Side-chain preferences of a minibinder against a bacterial acyltransferase

A methionine opens the target chain, from a bacterial acyltransferase, and offers a binder both backbone to pair with and a flexible, nonpolar side chain to lean against. The binder here is a minibinder of 65 residues.

Target sequence: MRLGARVAIDDDCLLCARGAKSVGDFSIGDDSLVARATILITKDGVLSIGNDCSIGSQCYLGSSGGLELGDHVLIASQCYLGGGRYRTERNGTPIRHQPVYSRGPVRVGNDVWLGAGARVMDGVSIGDGAVIGAGSVVTKDVAPLAIMAGVPARQVDER

Starting binder sequence: MLVVVVDADGNDHEVDLDKVSDDLAEVDENGTKSYTFEAGDATVSWIKLGDNEYKLRFVYANSPD

The predicted pose of the binder on its target:
Amino acid sequence: MRLGARVAIDDDCLLCARGAKSVGDFSIGDDSLVARATILITKDGVLSIGNDCSIGSQCYLGSSGGLELGDHVLIASQCYLGGGRYRTERNGTPIRHQPVYSRGPVRVGNDVWLGAGARVMDGVSIGDGAVIGAGSVVTKDVAPLAIMAGVPARQVDER
Amino acid sequence: MLVVVVDADGNDHEVDLDKVSDDLAEVDENGTKSYTFEAGDATVSWIKLGDNEYKLRFVYANSPD
């Protein structure tokens, strides 16, 4: 794991790097802050947070396919980014015992704001300058500068 | 886990969170071991929870608690 200059990681943050194979596979850039009780997990991919990011408290940042944040990203409290998926085949196997898979990494561009309680599903890319309204569930790629809201999230405005 | 910490002067410091001697750990009243590494004016503190799984705190010397 690489921690840049002037990084702060506050109390009770959980770091799990089971999938990281090198120092660069788990990184936080300069001037970035991670608030209390946030969970950072890399499984089978890279977890990278760019420079001058602010990650709120009680967030979950973990994607089976990886998670990449650009610079100047603002994530409010209680956000959920990534996760994994279970197969749901009707084959006599309980879902709990079916394989985990990923639809790809979560990618967040530069100068993005995720409102409190926003959810971003695995495989989603969020373009530069986008805004995700509080409590929104993002299931599809977001264009640059888009203002998104709802469950599922839809574009409601543009910056 | 190998951790590279950049201090305020821009110097790199390396620590492997799995290779610090238990003799250097602080042990609390419940038997929980906590480790500290000083990287110039920065401090990394952690508790190992399992394979590549940690509770971690990272602060500079002038940071609030």

Every structure and every effect on binding described here is computed, not measured.

The starting design holds the target chiefly through two strands. In its first strand, Leu2, Val4 and Val6 form backbone hydrogen bonds with the target's Met1 and Leu3. Its sixth strand and the preceding loop pair Asn52, Tyr54, Leu56 and Phe58 with the target's Ala17, Leu15, Cys13 and Ile9, respectively. Each mutant is made from the best binder so far, the incumbent, and compared with it.

Asp65Phe greatly improves predicted binding. The aspartate at the binder's C terminus has no lasting partner, whereas the phenyl ring lies against target Ala8, Ile9, Asp10, Leu33, Val34 and Ala35, and binder Pro64 now reaches Leu33 too. This mostly nonpolar patch of loops probably welcomes a ring it can bury, while a carboxylate would be costly to strip of water and repelled by Asp10. The mutant becomes the incumbent.

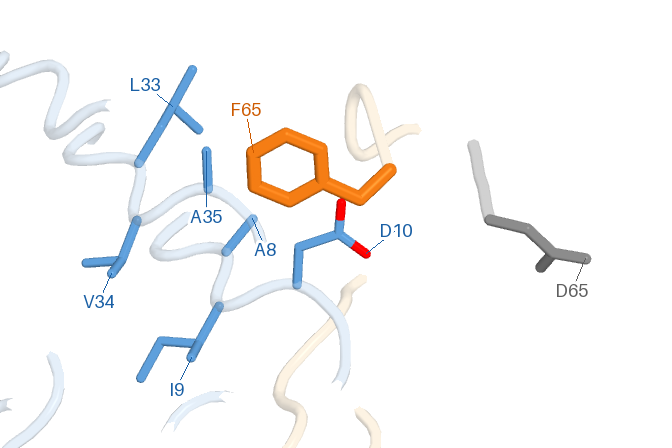
Asp65Phe among target Ala8, Ile9, Asp10, Leu33, Val34 and Ala35, with the old binder laid onto the new pose, the old side chain gray, the new one orange and target residues blue. The close-ups each come from a single predicted structure, whose polar contacts are dashed; some don't hold up in repeat predictions, and the text doesn't count them.

With Leu2Lys, predicted binding is essentially unchanged. Lysine keeps the backbone bond to target Met1 but gives up the leucine's contact with target Val23, which suggests that the main chain matters more here than the side chain. The edit is not kept.

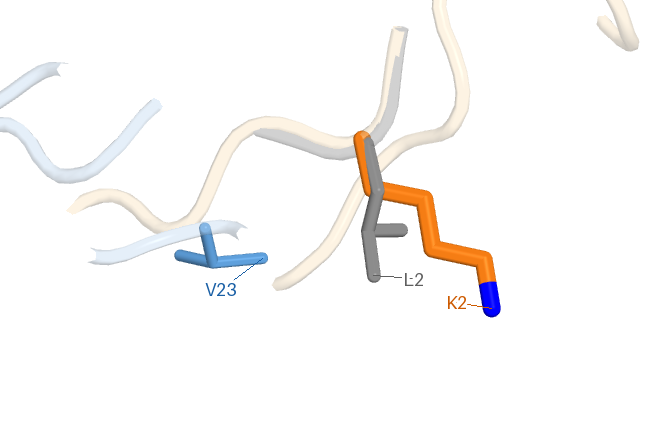
Leu2Lys beside target Val23.

Val4Leu + Tyr54Gln is far inferior by the score. In the incumbent, Val4 pairs with target Met1 and Leu3 and rests against Arg2 and Val23, while Tyr54 pairs with target Leu15. The mutant cannot be placed reliably on the target. Both binding strands are altered at once, so the loss cannot be assigned to either edit.

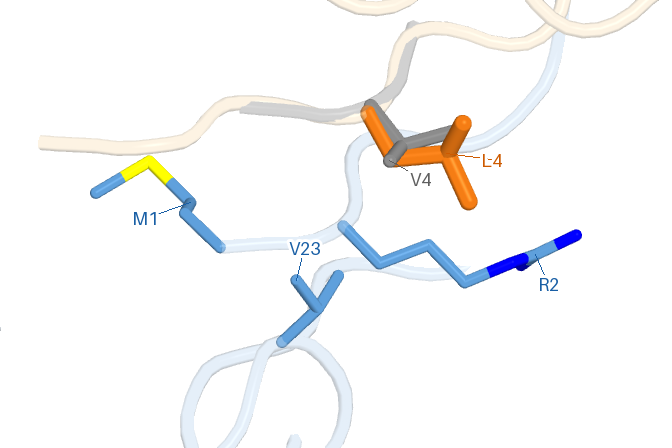
Val4Leu with target Met1, Arg2 and Val23.

Ala8Gly leaves predicted binding about where it was. This binder loop position only grazes target Arg6 with or without its methyl group, so there appears to be little to lose. The incumbent keeps alanine.

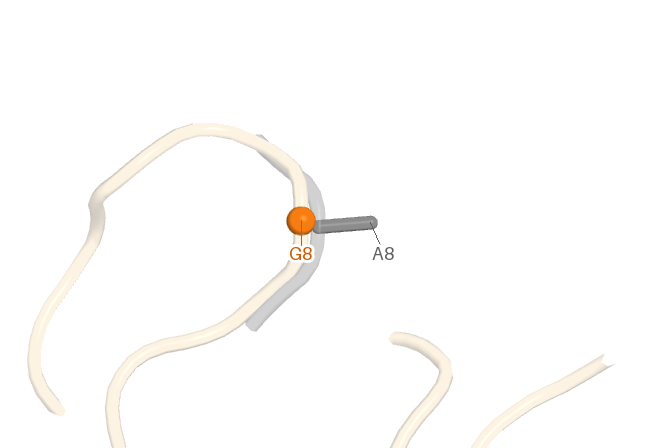
Ala8Gly, with no target residue near enough to draw.

Asp51Gly is level with the incumbent by the score and is set aside. A backbone hydrogen bond to target Arg18 gives way to glancing contact with Cys16 and Arg18, and binder Asn52 no longer rests on that arginine. These contacts seem dispensable.

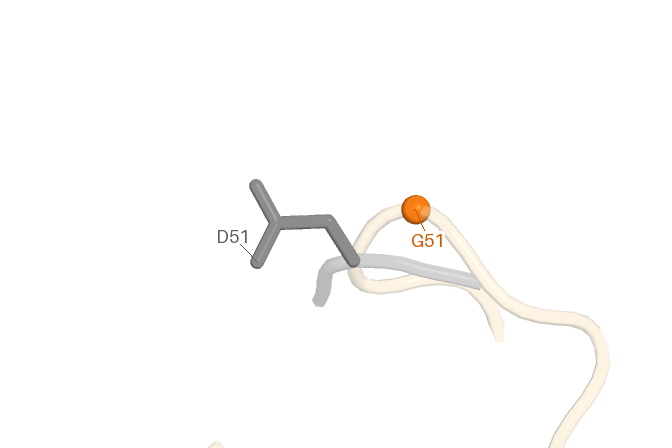
Asp51Gly, with no target residue within drawing range.

Val3Ser + Val6Leu sharply reduces predicted binding. Binder Val3 ordinarily touches target Met1, while Val6 pairs with target Leu3 and fits against Gly4 and Ala5. The mutant has no trustworthy bound arrangement. Serine may remove useful nonpolar surface, or leucine may crowd a close approach to the target backbone, but the pair does not separate these possibilities.

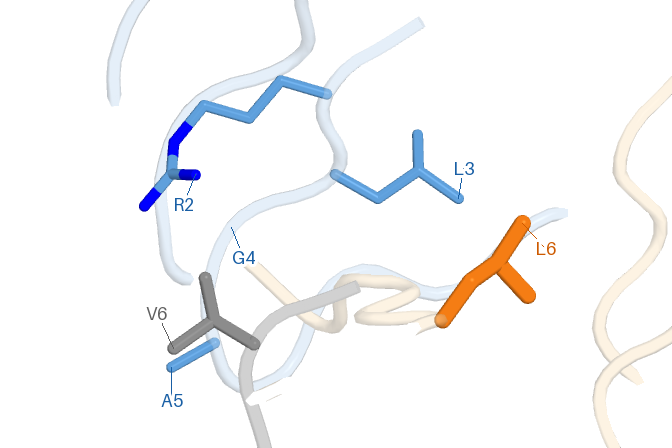
Val6Leu near target Arg2, Leu3, Gly4 and Ala5, with the mutant laid onto the earlier design's pose.

For Asn52Ile, predicted binding is greatly reduced. Isoleucine retains the backbone bond to target Ala17 and shifts its packing from Ala17 and Arg18 to Cys16 and Arg18. Binder Asp51 loses its bond to target Arg18 and Phe65 its contact with target Ala35, although Tyr60 gains bonds to the target backbone. The contacts do not readily explain so large a loss; a side chain branched at the β carbon may suit this binder loop poorly.

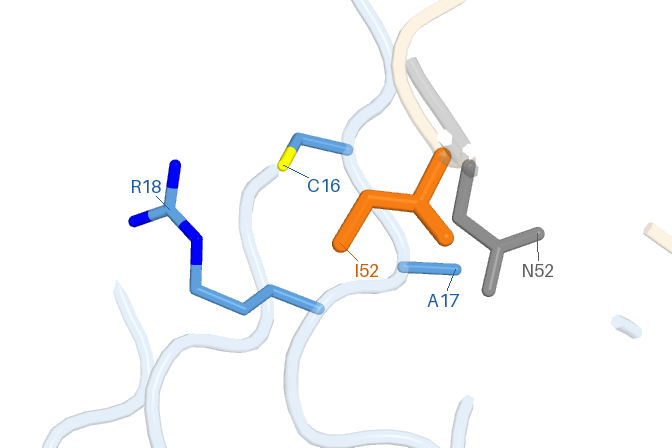
Asn52Ile against target Cys16, Ala17 and Arg18.

Asn52Tyr + Leu56Ile is superior by the score, and both edits are carried forward. Tyrosine preserves the asparagine's backbone bond to target Ala17 and its packing on Ala17 and Arg18. Ile56 still pairs with target Cys13 and touches Leu15, but trades side-chain contact with Ile9 for Cys13. A salt bridge also appears between binder Lys55 and target Asp12. An aromatic ring can lie well along an arginine, and isoleucine favors strand geometry, so either edit could be responsible.

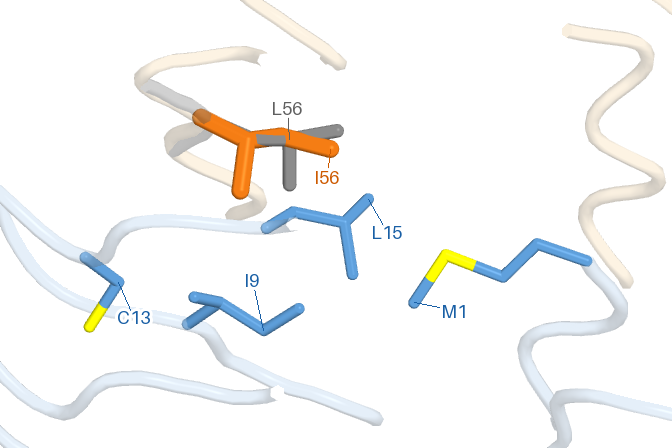
Leu56Ile with target Met1, Ile9, Cys13 and Leu15.

Val59Phe + Phe65His greatly reduces predicted binding. Binder position 59 stays marginal, brushing target Ile9 as valine and Val7 as phenylalanine. Histidine only skims target Ala8 and Leu33 in the patch that Phe65 covers, and binder Pro64 parts from Leu33. The smaller, more polar ring is the likelier cause, though it is not tested alone.

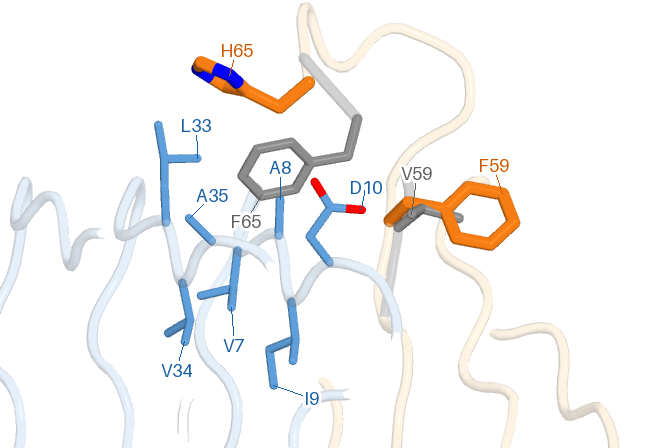
Phe65His and Val59Phe with target Val7 to Asp10 and Leu33 to Ala35.

By the score, Glu53Arg + Ile56Trp is far inferior. Glu53 lies against target Leu14 and forms a salt bridge with Arg18, whereas arginine brings a like charge and makes only faint contact with Leu14 to Cys16. Tryptophan keeps the backbone bond to target Cys13 and spreads over Met1, Ile9 and Leu15, while binder Phe65 loses target Ile9 and Val34. Charge reversal and crowding may both contribute.

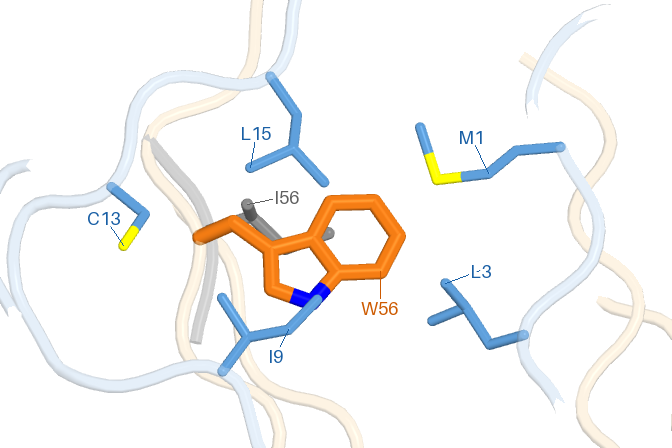
Ile56Trp among target Met1, Leu3, Ile9, Cys13 and Leu15.

Arg57Lys makes no appreciable difference to predicted binding. Both side chains lie against target Asp11 and form a salt bridge with it, so either positive group appears to serve. Arginine stays.

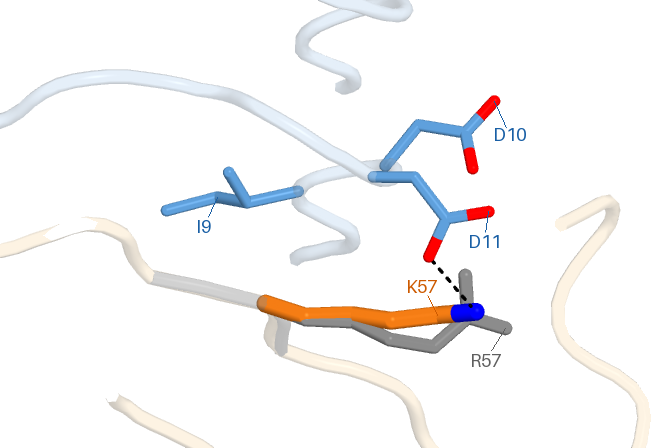
Arg57Lys beside target Ile9, Asp10 and Asp11.

Tyr54Asn severely reduces predicted binding. The tyrosine's only steady contact is a backbone bond to target Leu15, which asparagine could in principle supply, yet no dependable complex is obtained. The contacts leave this unexplained. The ring may support the binder's own sheet, which would also fit the result for the mutant containing Tyr54Gln.

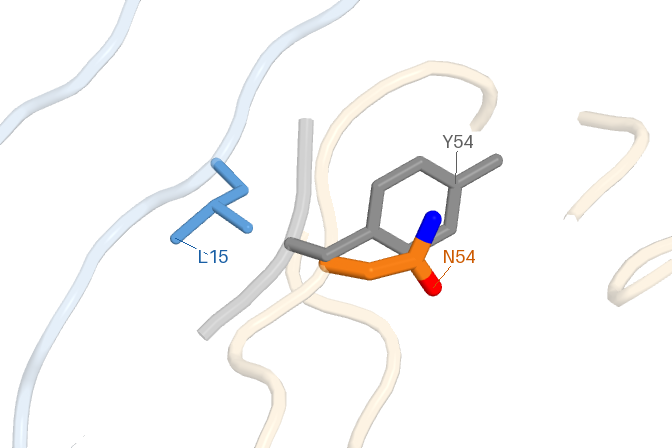
Tyr54Asn next to target Leu15.

After Asp12Glu, predicted binding is effectively unchanged. The longer binder side chain maintains the salt bridge with target Arg2, whose flexibility probably absorbs the extra reach. The incumbent stands.

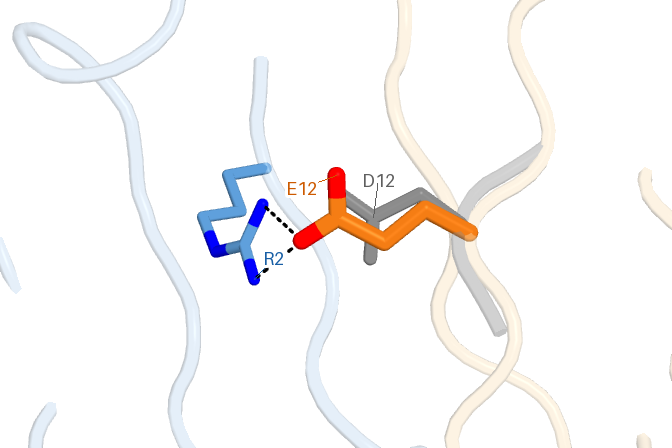
Binder Asp12Glu with target Arg2.

Val5Asn + Phe65Tyr is inferior by the score. Binder position 5 scarcely meets the target with either residue, though nearby first-strand contacts shift and Leu2 loses target Val23. Of the patch beneath Phe65, tyrosine retains only target Leu33. Its hydroxyl may be hard to bury there, while asparagine may separately weaken the strand.

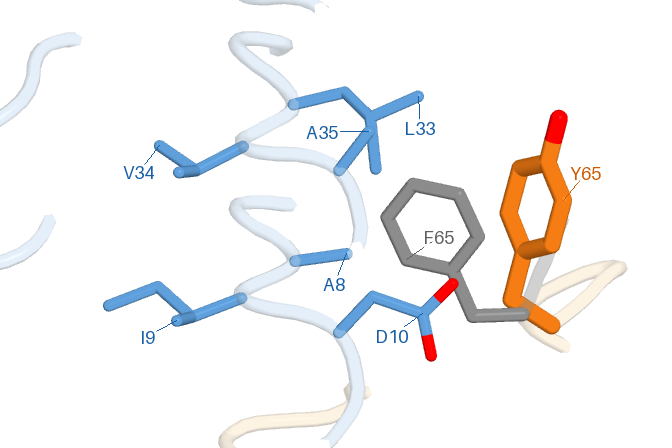
Phe65Tyr with target Ala8 to Asp10 and Leu33 to Ala35.

With Pro64Met + Phe65Tyr, predicted binding is greatly reduced. Methionine loses the proline's hold on target Leu33 and finds no steady replacement, and tyrosine merely brushes target Asp10. Proline's rigidity may help position the terminal ring, but the two Phe65Tyr mutants have different companion edits and isolate neither effect.

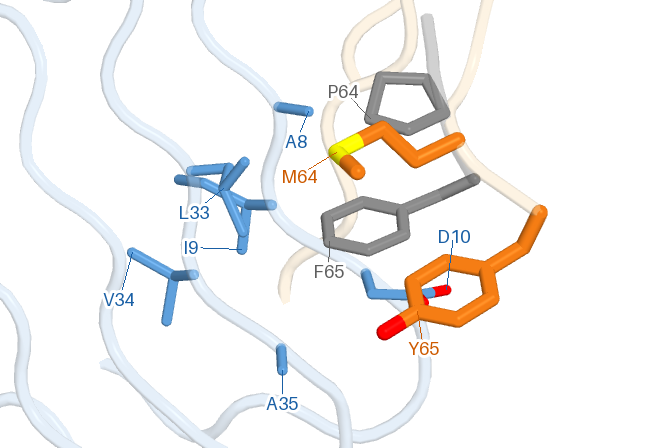
Phe65Tyr and Pro64Met with target Ala8 to Asp10 and Leu33 to Ala35.

Val3Tyr proves far inferior by the score. Valine contacts target Leu3 in this incumbent, whereas tyrosine lies on target Met1. Binder Met1 loses target Leu15, and the salt bridge from binder Lys55 to target Asp12 disappears. The bulky ring may disturb how both strands sit.

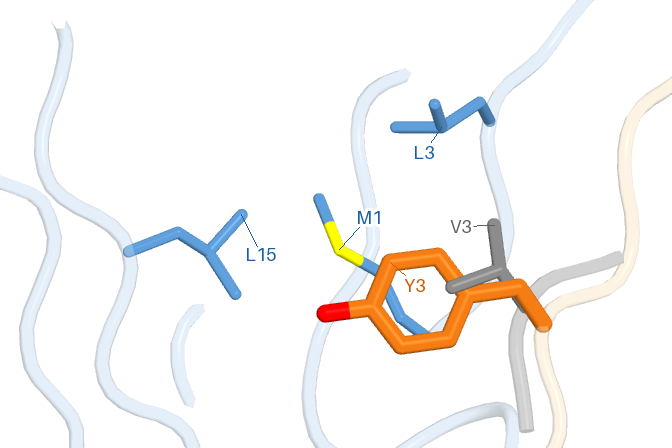
Val3Tyr near target Met1, Leu3 and Leu15.

Asp23Glu leaves predicted binding much the same and is not retained. Neither acid at this binder loop position makes lasting contact with the target, consistent with a neutral exchange.

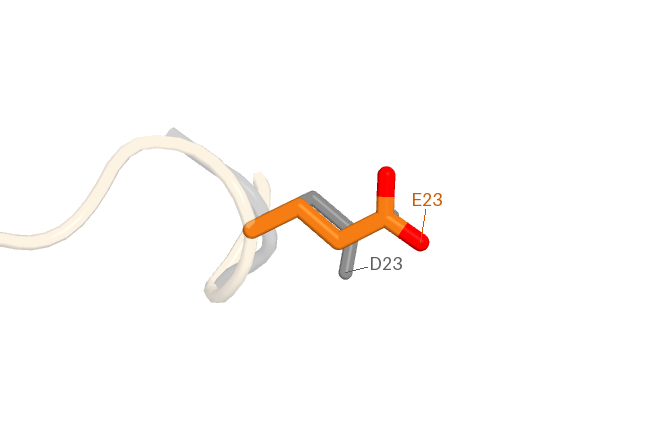
Asp23Glu, with no target residue close enough to show.

Phe58Leu improves predicted binding and passes into the incumbent. Leucine keeps the backbone bond to target Ile9 and the same nonpolar partners, Leu3, Val7 and Ile9. Binder Val3 gains target Met1 and Pro64 gains target Ala8, while binder Met1 loses target Leu15. Since the partners of position 58 are unchanged, an easier fit for the smaller side chain is only an inference.

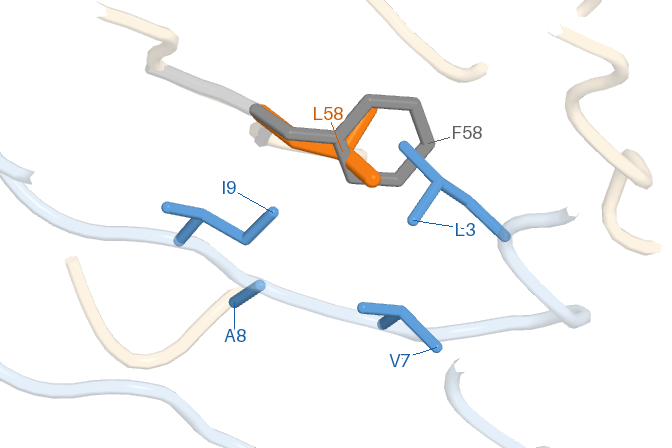
Phe58Leu among target Leu3, Val7, Ala8 and Ile9.

Val3Tyr, made on the Leu58 background, greatly reduces predicted binding. Valine here touches both target Met1 and Leu3, and the tyrosine mutant cannot be positioned with confidence. The smaller residue at 58 apparently does not make room for a ring at position 3.

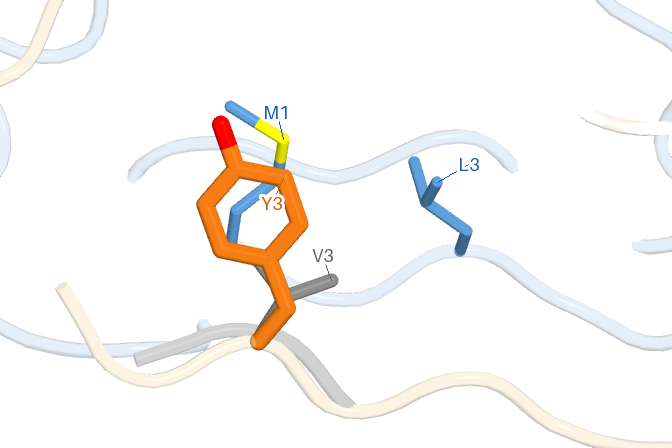
Val3Tyr with target Met1 and Leu3.

The best design in the series therefore carries Asn52Tyr + Leu56Ile + Phe58Leu + Asp65Phe. It is far superior to the start by the score, and its interface is predicted with confidence.

Final binder sequence: MLVVVVDADGNDHEVDLDKVSDDLAEVDENGTKSYTFEAGDATVSWIKLGDYEYKIRLVYANSPF

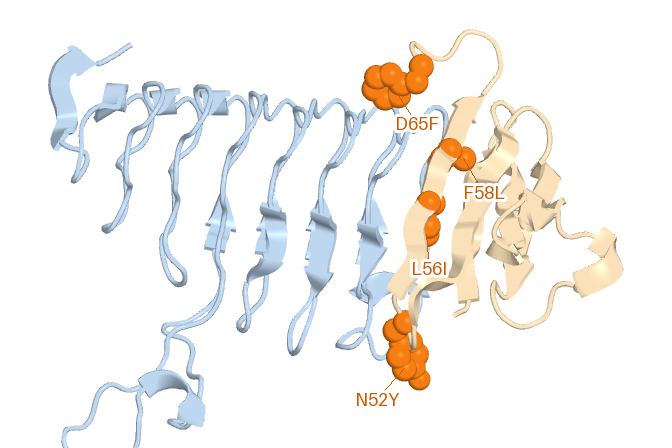
The whole final complex, with the target pale blue, the binder pale orange and side chains that differ from the start as orange spheres.

The predictions favor a binder that pairs with the target backbone through positions 2, 4 and 6 and through 52, 54, 56 and 58, then covers the nonpolar patch around target Ile9 and Leu33. Phenylalanine at 65 gives the clearest gain, with Pro64 alongside it. Leucine is preferred to phenylalanine at 58, against target Leu3, Val7 and Ile9, while Tyr52 and Ile56 are favored as a pair. Compact valines at 3, 4 and 6 and tyrosine at 54 are best retained, with single-edit evidence for 3 and 54. Either acid at binder 12 serves target Arg2, and either arginine or lysine at 57 serves target Asp11.

The predictions disfavor tyrosine at 3, isoleucine at 52 and asparagine at 54. On the weaker evidence of paired edits, they also argue against more polar rings at 65, replacing Pro64, lengthening the first-strand valines or making them polar, and combining a positive charge at 53 with a bulky ring at 56.